# Reading a minibinder interface edit by edit: a beta-lactamase hydrolase-like protein

The target is a beta-lactamase hydrolase-like protein with a phosphatase-like domain, from Cyanophyceae, and the sequence may cover just one domain.

Target sequence: MSNSKKVSENLSTGGQVTPEELQQLAQEGFKSVLNLRSPDEAGFLNDEQQQAEEAGLEYANIPLKPSQANQELTELAIEKIENLPKPILIHCAAGARAGGIALIATAVNEGLTYEQITQRASELGINLEQPHLKQFLLDKYITDQAEKA

Starting minibinder, 63 residues: HFFFRRGRRRRRRFIRGLFRLFRRMYRLLRRNRPHLPPDTFQRMLDVFYAMFEFLQRLARRFQ

Here is the predicted structure of the unmutated complex.
Amino acid sequence: MSNSKKVSENLSTGGQVTPEELQQLAQEGFKSVLNLRSPDEAGFLNDEQQQAEEAGLEYANIPLKPSQANQELTELAIEKIENLPKPILIHCAAGARAGGIALIATAVNEGLTYEQITQRASELGINLEQPHLKQFLLDKYITDQAEKA
Amino acid sequence: HFFFRRGRRRRRRFIRGLFRLFRRMYRLLRRNRPHLPPDTFQRMLDVFYAMFEFLQRLARRFQ
């Protein structure tokens, strides 16, 4: 997978995958794929679930819009990441949504502080402009600071 | 020595108050989400995040 990023040992992110790339993921030892694209999004592949399952990968779809934060769907995506077999590829169209969601999952799993998650994003080249990530950061860390400070 | 401690305590209370006011305003934005066009909500979220980043820098600077 030439366009994927490894966020942690078990978590990789990327853009849209092809049927050939799904076969390659399985050959590389991946166990599951989480697709963050919305079914009404241009370029959504209606047969991706079938293609992933034919490759031996478990598949889930949590439809996150690229420009609109959605806390409920973000939480569902995190839950899917926790429950799907690893290694997992999280993907969207170009990888930006996937990067943001993967970073949130890492922050929750490792109990990262605000400073640690922003440092990790910088180290991984994950863009903080993602709406879902911004909403998560505000929701998660504004209360901590209001009570700490 | 005494004045240094008093000034730092006053600054911490002020910063904490700013974060509590900001939290209250942010929670109001979140509650009004269903009544806002999605693009408007997102723009307001961007503004709140920029202010949050600013308040974080301010808090660290005046520790």
């Amino acid at each position: 997978m030439s366009n994927s990023k490894k966020v942690s040992e078990n978590l990789s992110t990327g853009g849209q995958v092809t049927p050939e790339e799904l076969q390659q993921l399985a050959q590389e030892g991946f166990k599951s794929v989480l697709n963050l694209r919305s079914p009404d999004e241009a370029g959504f592949l209606n047969d991706e679930q079938q293609q992933a399952e034919e490759a031996g990968l478990e598949y889930a779809n949590i439809p996150l819009k690229p420009s609109q934060a959605n806390q409920e769907l973000t939480e569902l995506a995190i839950e899917k990441i926790e429950n799907l077999p690893k290694p997992i590829l999280i993907h969207c169209a170009a990888g930006a949504r996937a990067g943001g969601i993967a970073l949130i999952a890492t922050a929750v799993n490792e109990g990262l502080t605000y400073e640690q998650i922003t440092q990790r994003a910088s180290e991984l080249g994950i863009n903080l402009e993602q709406p879902h990530l911004k909403q998560f950061l505000l929701d998660k860390y504004i209360t901590d600071q209001a009570e700490k400070a | 020595h005494f004045f240094f401690r008093r000034g730092r305590r006053r600054r911490r209370r002020f910063i904490r108050g700013l974060f509590r006011l900001f939290r209250r305003m942010y929670r109001l934005l979140r509650r009004n989400r269903p009544h806002l066009p999605p693009d408007t909500f997102q723009r307001m979220l961007d503004v709140f995040y920029a202010m949050f980043e600013f308040l974080q820098r301010l808090a660290r600077r005046f520790q």

The site is mostly helical. It centres on the target's Leu138 and Ile142, with Lys134, Gln135 and Asp139 toward one end and Gln145, Ala146 and Ala149 toward the other. Tyr114, Glu115, Glu129 and the stretch from Ser67 to Gln71 border it. The binder meets this surface with two helices.

Every structure and outcome here is a computer prediction, with nothing measured in the laboratory. Each trial edits the running best, initially the starting design, and is compared with it.

## Trial 1

What does Y26L do? Tyr26, on the binder's first helix, rests against the target's Leu138, Asp139 and Ile142 and hydrogen bonds to Asp139.

Predicted affinity decreases sharply, and no reliable complex emerges. Leucine is still hydrophobic, but it probably cannot replace the ring's broad surface, and it has no hydroxyl to offer the aspartate.

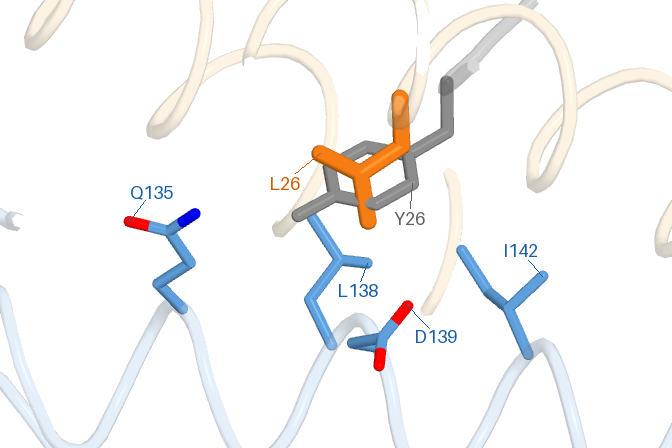
Y26L beside the target's Leu138, Asp139 and Ile142, with the old side chain gray, the new one orange and target residues blue. Dashes in these pictures mark polar contacts in a single prediction; the text follows the consensus of the predictions, so the two can differ.

## Trial 2

How does Y26H + F52I + Q56Y + R60N fare? Besides Tyr26, this alters three residues of the second helix. Phe52 lies against the target's Tyr114, Leu138, Tyr141 and Ile142, Gln56 meets its Tyr114 and Gln145, and Arg60 grazes its Glu115.

The variant is predicted to bind far worse and has no dependable placement. Replacing two central aromatic residues is a plausible cause, though no edit can be blamed individually.

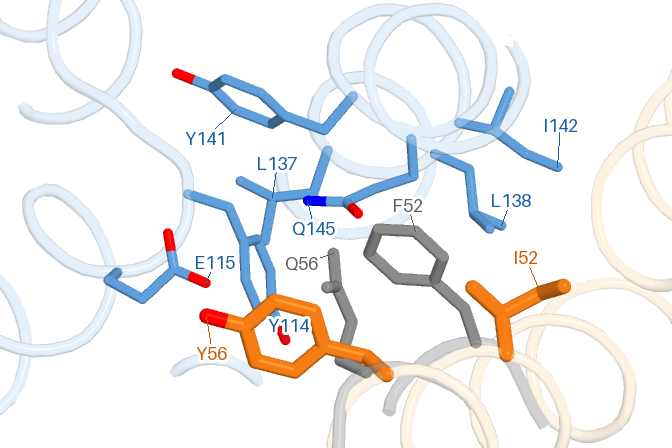
F52I and Q56Y, laid onto the earlier pose, near the target's Tyr114, Tyr141 and Gln145.

## Trial 3

What about Q56V alone? The binder's Gln56 touches the target's Tyr114 and Gln145, hydrogen bonding to the latter.

The edit is predicted to be beneficial and joins the running best. Val56 keeps both neighbours without the hydrogen bond. Elsewhere, the binder's Phe19 gains the target's Ala149, while its Leu45 leaves the target's Leu138. A compact nonpolar group may suit the tyrosine ring better than a flexible amide, which is costly to immobilize and strip of water.

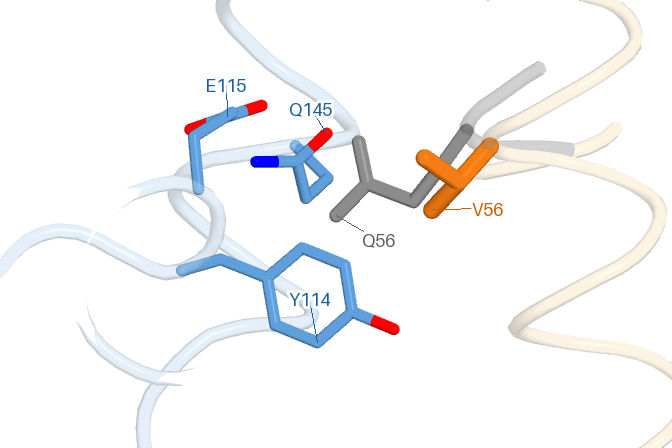
Q56V with the target's Tyr114, Glu115 and Gln145.

## Trial 4

How does Y26Q compare? The binder's Tyr26 still covers the target's Leu138 and Ile142 while bonding to its Asp139.

The change is predicted to be severely damaging, leaving no credible docked structure. Glutamine can donate a hydrogen bond, yet it fails as leucine does. The position seems to need tyrosine's combination of a ring and a polar tip.

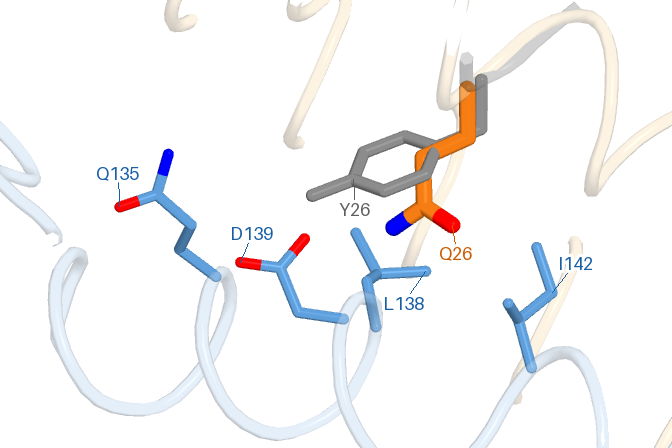
Q26 from the Y26Q edit, laid onto the earlier pose, beside the target's Leu138, Asp139 and Ile142.

## Trial 5

What follows from D46S? Asp46, on the binder's second helix, forms a salt bridge with the target's Lys134.

This edit is predicted to be neutral and is not kept. Ser46 hydrogen bonds to the same lysine, and the binder's Tyr49 gains a hydrogen bond to the target's Tyr114. A polar partner for Lys134 appears to be enough, even without a charge.

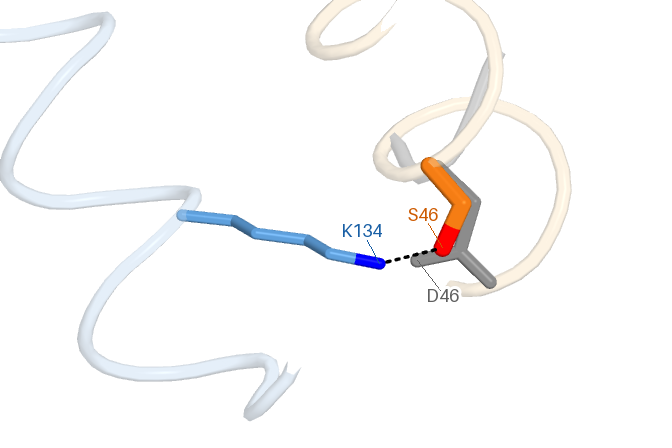
D46S next to the target's Lys134.

## Trial 6

What is the effect of F19L + R33E + P38L + F41I? The binder's Phe19 lies across the target's Gln145, Ala146 and Ala149, and Pro38 leans on its Gln68. Arg33 only brushes the target's Ala69 and Gln71, as Phe41 does its Gln135.

Together they are predicted to be strongly deleterious, and the binder's position becomes uncertain. Phe19 has the most contact to lose, but the other edits may contribute.

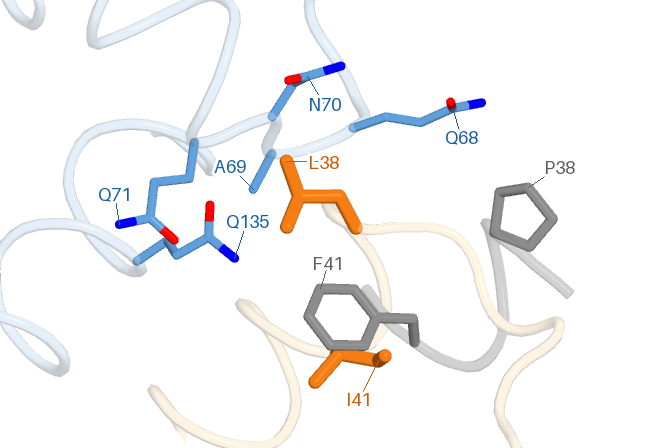
P38L and F41I, laid onto the earlier pose, near the target's Gln68, Ala69 and Gln135.

## Trial 7

Where does R16L + P38M + Y49L + R60F lead? The binder's Arg16 hydrogen bonds to the backbone of the target's Ala149, and Pro38 touches its Gln68. Tyr49 rests on the target's Lys134, Leu137 and Leu138, while Arg60 pairs with its Glu115.

Predicted affinity decreases steeply, with no trustworthy complex. The set removes two arginine interactions and an aromatic ring, and added hydrophobic groups apparently do not compensate. The individual costs remain unknown.

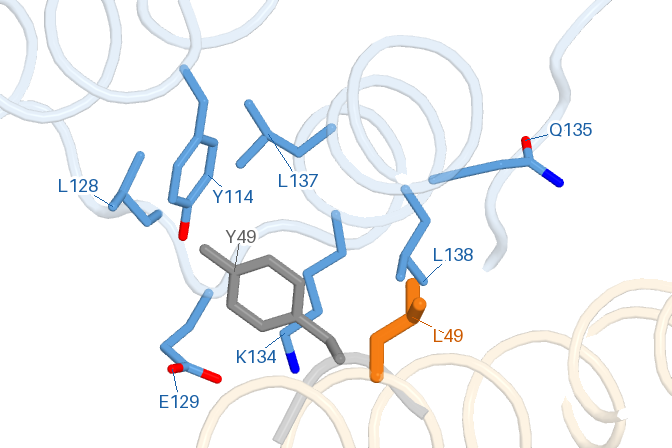
Y49L, laid onto the earlier pose, beside the target's Lys134, Leu137 and Leu138.

## Trial 8

What happens with F19V? Phe19, on the binder's first helix, spans the target's Gln145, Ala146 and Ala149.

The variant is predicted to bind much worse and finds no convincing fit. The target's alanines offer a low, flat surface that a ring can cover but valine probably cannot reach. Valine's branching close to the backbone may also weaken the helix.

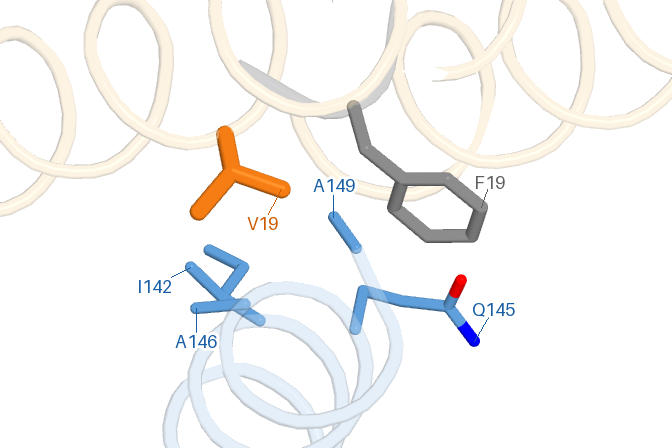
F19V facing the target's Gln145, Ala146 and Ala149.

## Trial 9

What does L45F change? The binder's Leu45, on the second helix, sits against the target's Gln135.

Predicted affinity decreases. Phe45 adds the target's Lys134 and Leu138 to its neighbours, but the binder's Tyr26 loses the target's Ile142, and its Tyr49 loses Leu138. The larger ring seems to crowd out residues that were already well placed.

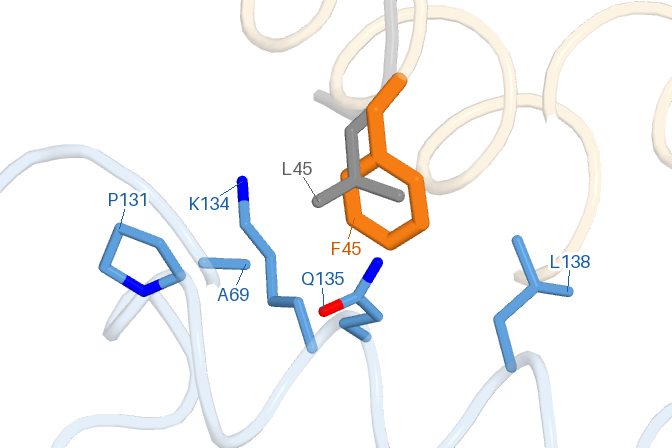
L45F among the target's Lys134, Gln135 and Leu138.

## Trial 10

How does Y26R + P38A + E53D + R60M turn out? The binder's Tyr26 bonds to the target's Asp139 beside Leu138 and Ile142, and Pro38 touches its Gln68. Glu53 sits near the target's similarly charged Glu129, and Arg60 forms a salt bridge with its Glu115.

The combination is predicted to be highly damaging and yields no reliable arrangement. Arginine could in principle pair with Asp139, but the single edits at position 26 suggest that losing tyrosine may be enough to explain the result.

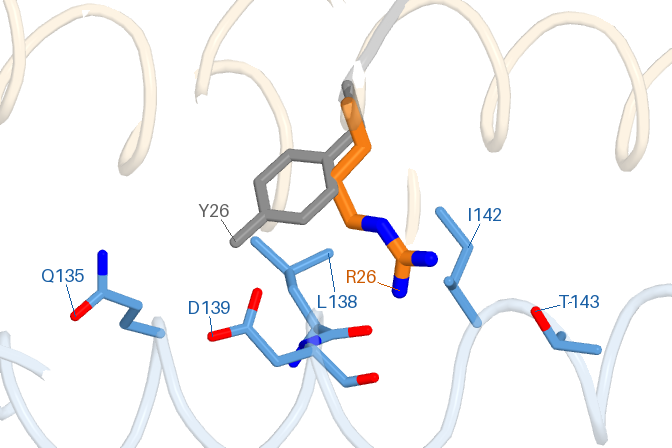
Y26R, laid onto the earlier pose, near the target's Leu138, Asp139 and Ile142.

## Trial 11

What comes of R16K + R30A + F52R + E53Q? The binder's Arg16 holds the backbone of the target's Ala149, and Arg30 engages its Gln71 and Asp139. Phe52 nestles among the target's Tyr114, Leu138, Tyr141, Ile142 and Gln145, while Glu53 lies near its Glu129.

This design is predicted to bind far worse, with no settled position on the target. Putting a charge into the largely nonpolar surroundings of Phe52 is a likely cost, though it is not tested alone.

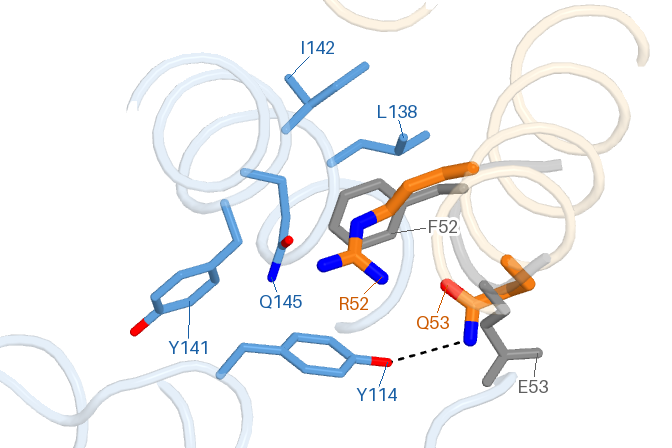
F52R and E53Q near the target's Tyr114, Leu138, Tyr141 and Ile142.

## Trial 12

What about R30Q + P38N + V47A + R61S? The binder's Arg30 hydrogen bonds to the target's Gln71 and pairs with its Asp139, and Pro38 touches its Gln68. Val47 and Arg61 make no lasting contact.

The set is predicted to be tolerated, without a gain, so the running best stands. Gln30 hydrogen bonds to the target's Asp139, Asn38 still touches its Gln68, and Ala47 and Ser61 stay clear. In this combination, an uncharged donor seems able to stand in for the salt bridge.

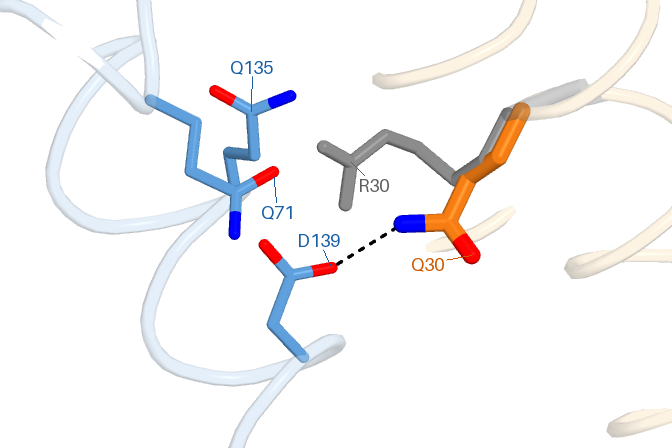
R30Q with the target's Gln71, Gln135 and Asp139.

## Trial 13

How does R33S affect the design? Arg33, on the binder's first helix, makes only glancing contact with the target's Ala69 and Gln71.

Predicted affinity stays about level, and the edit is set aside. Ser33 has no steady partner, while the binder's distant Ala59 picks up the target's Ala149. The arginine probably contributes little.

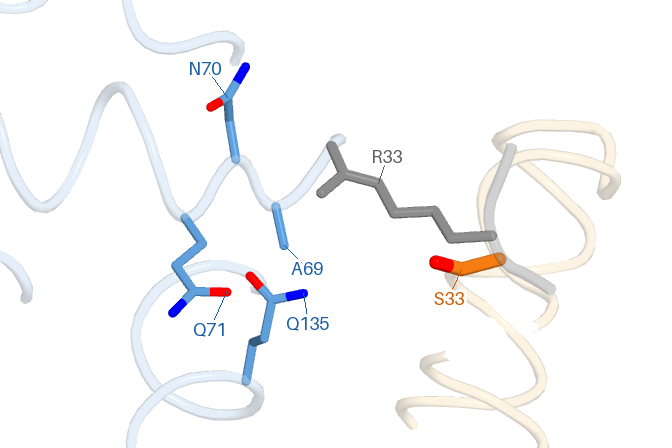
R33S near the target's Ala69 and Gln71.

## Trial 14

What results from F22Y + R33F + D39T + F52V? The binder's Phe22 and Phe52 both press on the target's Leu138 and Ile142, with Phe52 also reaching its Tyr114, Tyr141 and Gln145. Arg33 skims the target's Ala69 and Gln71, and Asp39 its Gln68.

The edits are predicted to be very deleterious, and no dependable complex forms. Val52 may leave a gap, and Tyr22 may bury a hydroxyl against nonpolar groups. This trial cannot separate those possibilities.

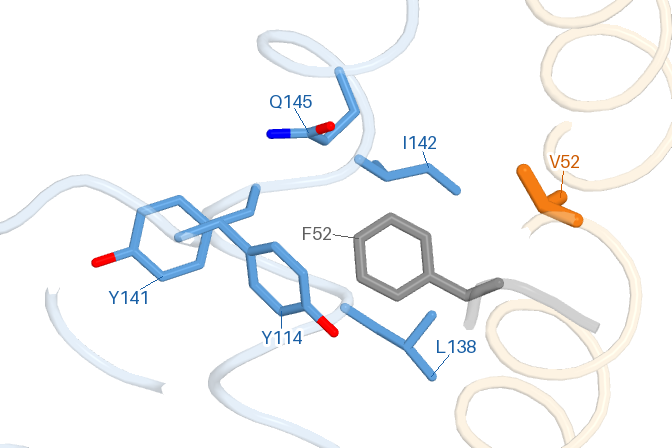
F52V, laid onto the earlier pose, among the target's Tyr114, Leu138, Tyr141 and Ile142.

## Trial 15

What does F41L do? Phe41, on the binder's second helix, only just reaches the target's Gln135.

The variant is predicted to bind worse. Leu41 grazes the target's Ala69 instead. The binder's Arg33 gains hydrogen bonds to the target's Gln71 and Gln135, but Arg30 loses its bond to Gln71 and Gln42 its bond to the Ala69 backbone. The ring may help organize this polar edge, although the contacts alone do not settle why the trade is unfavorable.

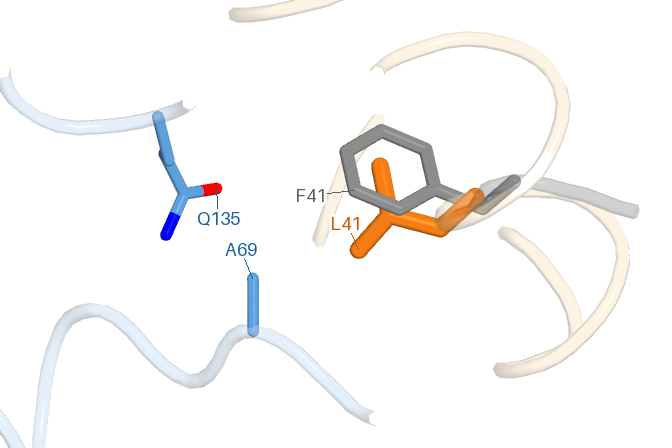
F41L with the target's Ala69 and Gln135.

## Trial 16

And what does F41Y do? The starting point is the same binder Phe41, in light contact with the target's Gln135.

This edit is predicted to be advantageous and is carried forward alongside Q56V. Tyr41 hydrogen bonds to the target's Gln135. It keeps the ring that leucine lacks, and its hydroxyl likely turns a marginal contact into a specific one.

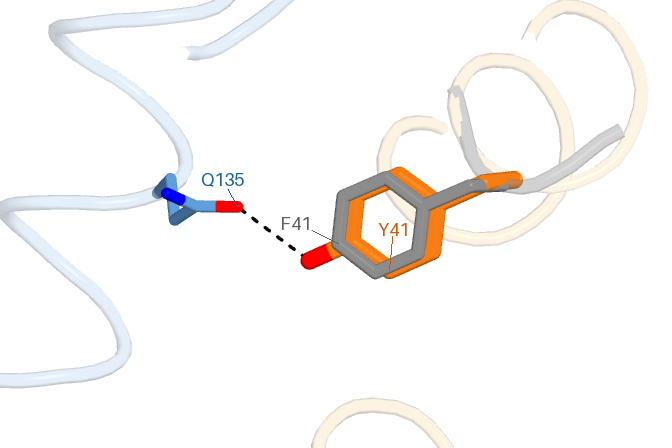
F41Y beside the target's Gln135.

## Trial 17

How does R16K + F19Q + R23K + Y41N perform? The binder's Arg16 bonds to the backbone of the target's Ala149, and Phe19 covers its Gln145, Ala146 and Ala149. Arg23 touches the target's Ile142 and bonds to its Thr143, while Tyr41 bonds to its Gln135.

Predicted affinity decreases greatly, leaving no credible placement. Single edits have already pointed to the value of rings at positions 19 and 41, so removing both probably matters more than the lysine swaps.

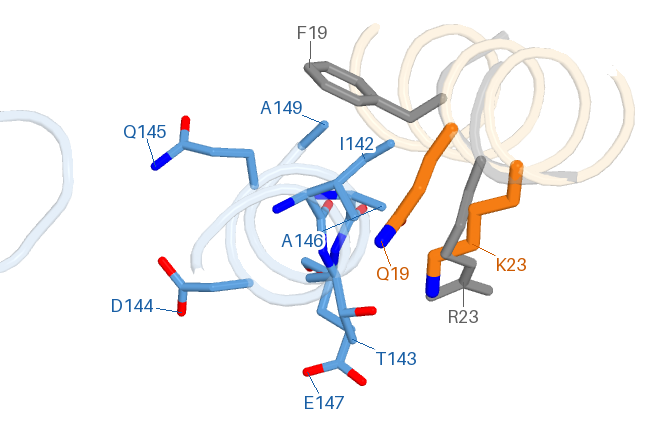
F19Q and R23K, laid onto the earlier pose, near the target's Ile142, Thr143, Ala146 and Ala149.

## Trial 18

What happens with R16F + F19L + R30Y + Q42R? The binder's Arg16 and Phe19 meet the target around Ala149. Arg30 engages the target's Gln71, Gln135 and Asp139, while Gln42 touches its Ser67 and Gln68 and bonds to its Ala69 backbone.

The result is predicted to bind much worse, and its docking is uncertain. Another loss of Phe19 fits the earlier pattern, but the set also disturbs polar contacts at both ends of the site.

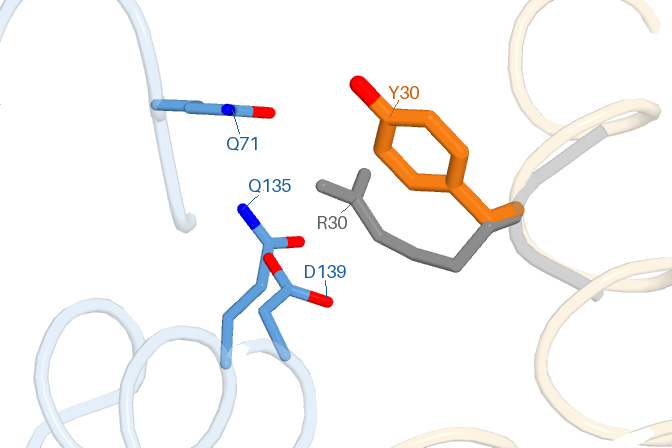
R30Y, laid onto the earlier pose, near the target's Gln71, Gln135 and Asp139.

## Trial 19

Where does R23E + P38N + Q42L + E53K lead? The binder's Arg23 meets the target's Ile142 and Thr143, and Pro38 brushes its Gln68. Gln42 touches the target's Ser67 and Gln68 and bonds to its Ala69 backbone, while Glu53 grazes its Tyr114.

Predicted affinity increases, and the whole set enters the running best. Glu23 keeps the target's Ile142 and the hydrogen bond to its Thr143, Asn38 bonds to its Ser67 backbone, Leu42 rests on its Ser67 and Pro131, and Lys53 forms a salt bridge with its Glu129. The binder's Arg27 also bonds to Thr143, and Leu45 gains the target's Pro131 and Lys134. Better charge matching and closer packing could both help, but no edit can claim the credit alone.

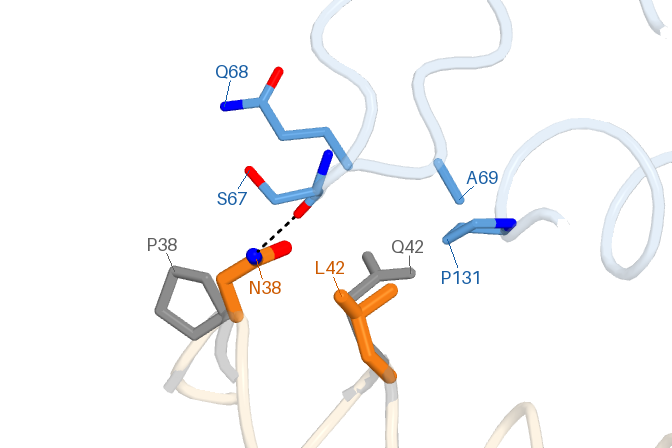
Q42L and P38N with the target's Ser67, Gln68, Ala69 and Pro131.

## The best design and what the target wants

The overall best carries R23E + P38N + F41Y + Q42L + E53K + Q56V. It is predicted to bind far better than the starting design, with a confidently modelled interface.

Final sequence: HFFFRRGRRRRRRFIRGLFRLFERMYRLLRRNRPHLPNDTYLRMLDVFYAMFKFLVRLARRFQ

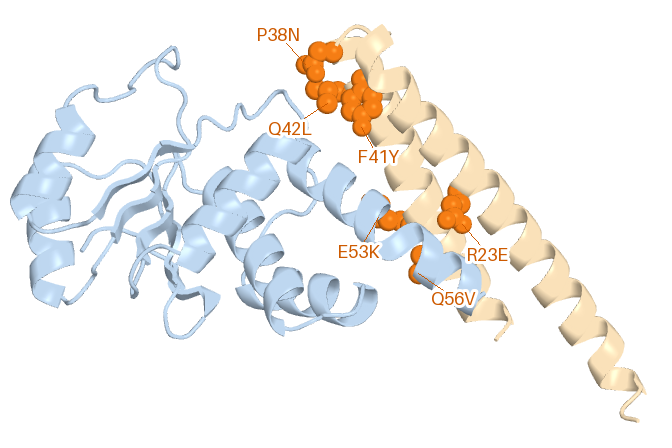
The whole final complex, with the target pale blue, the binder pale orange and side chains that differ from the start as orange spheres.

The predictions favor aromatic binder residues along the target's helix. The clearest cases are Tyr26, covering the target's Leu138 and Ile142 while bonding to its Asp139, and Phe19, over its Ala146 and Ala149. The binder's Phe22, Tyr49 and Phe52 complete this core, though they are only replaced in combined edits.

Around the core, the predictions favor valine at binder position 56, against the target's Tyr114, and tyrosine at 41, reaching its Gln135. Positions 30 and 46 appear to accept charged or uncharged polar partners for the target's Asp139 and Lys134, and position 33 tolerates serine. Glu23, Asn38, Leu42 and Lys53 are favored as a group, pairing a positive charge near the target's Glu129 with nonpolar packing on its Pro131 and hydrogen bonds at the rim.

The predictions argue against giving up the rings at binder positions 19, 26 and 41, and against enlarging Leu45 to phenylalanine, where new contacts come at the expense of the core.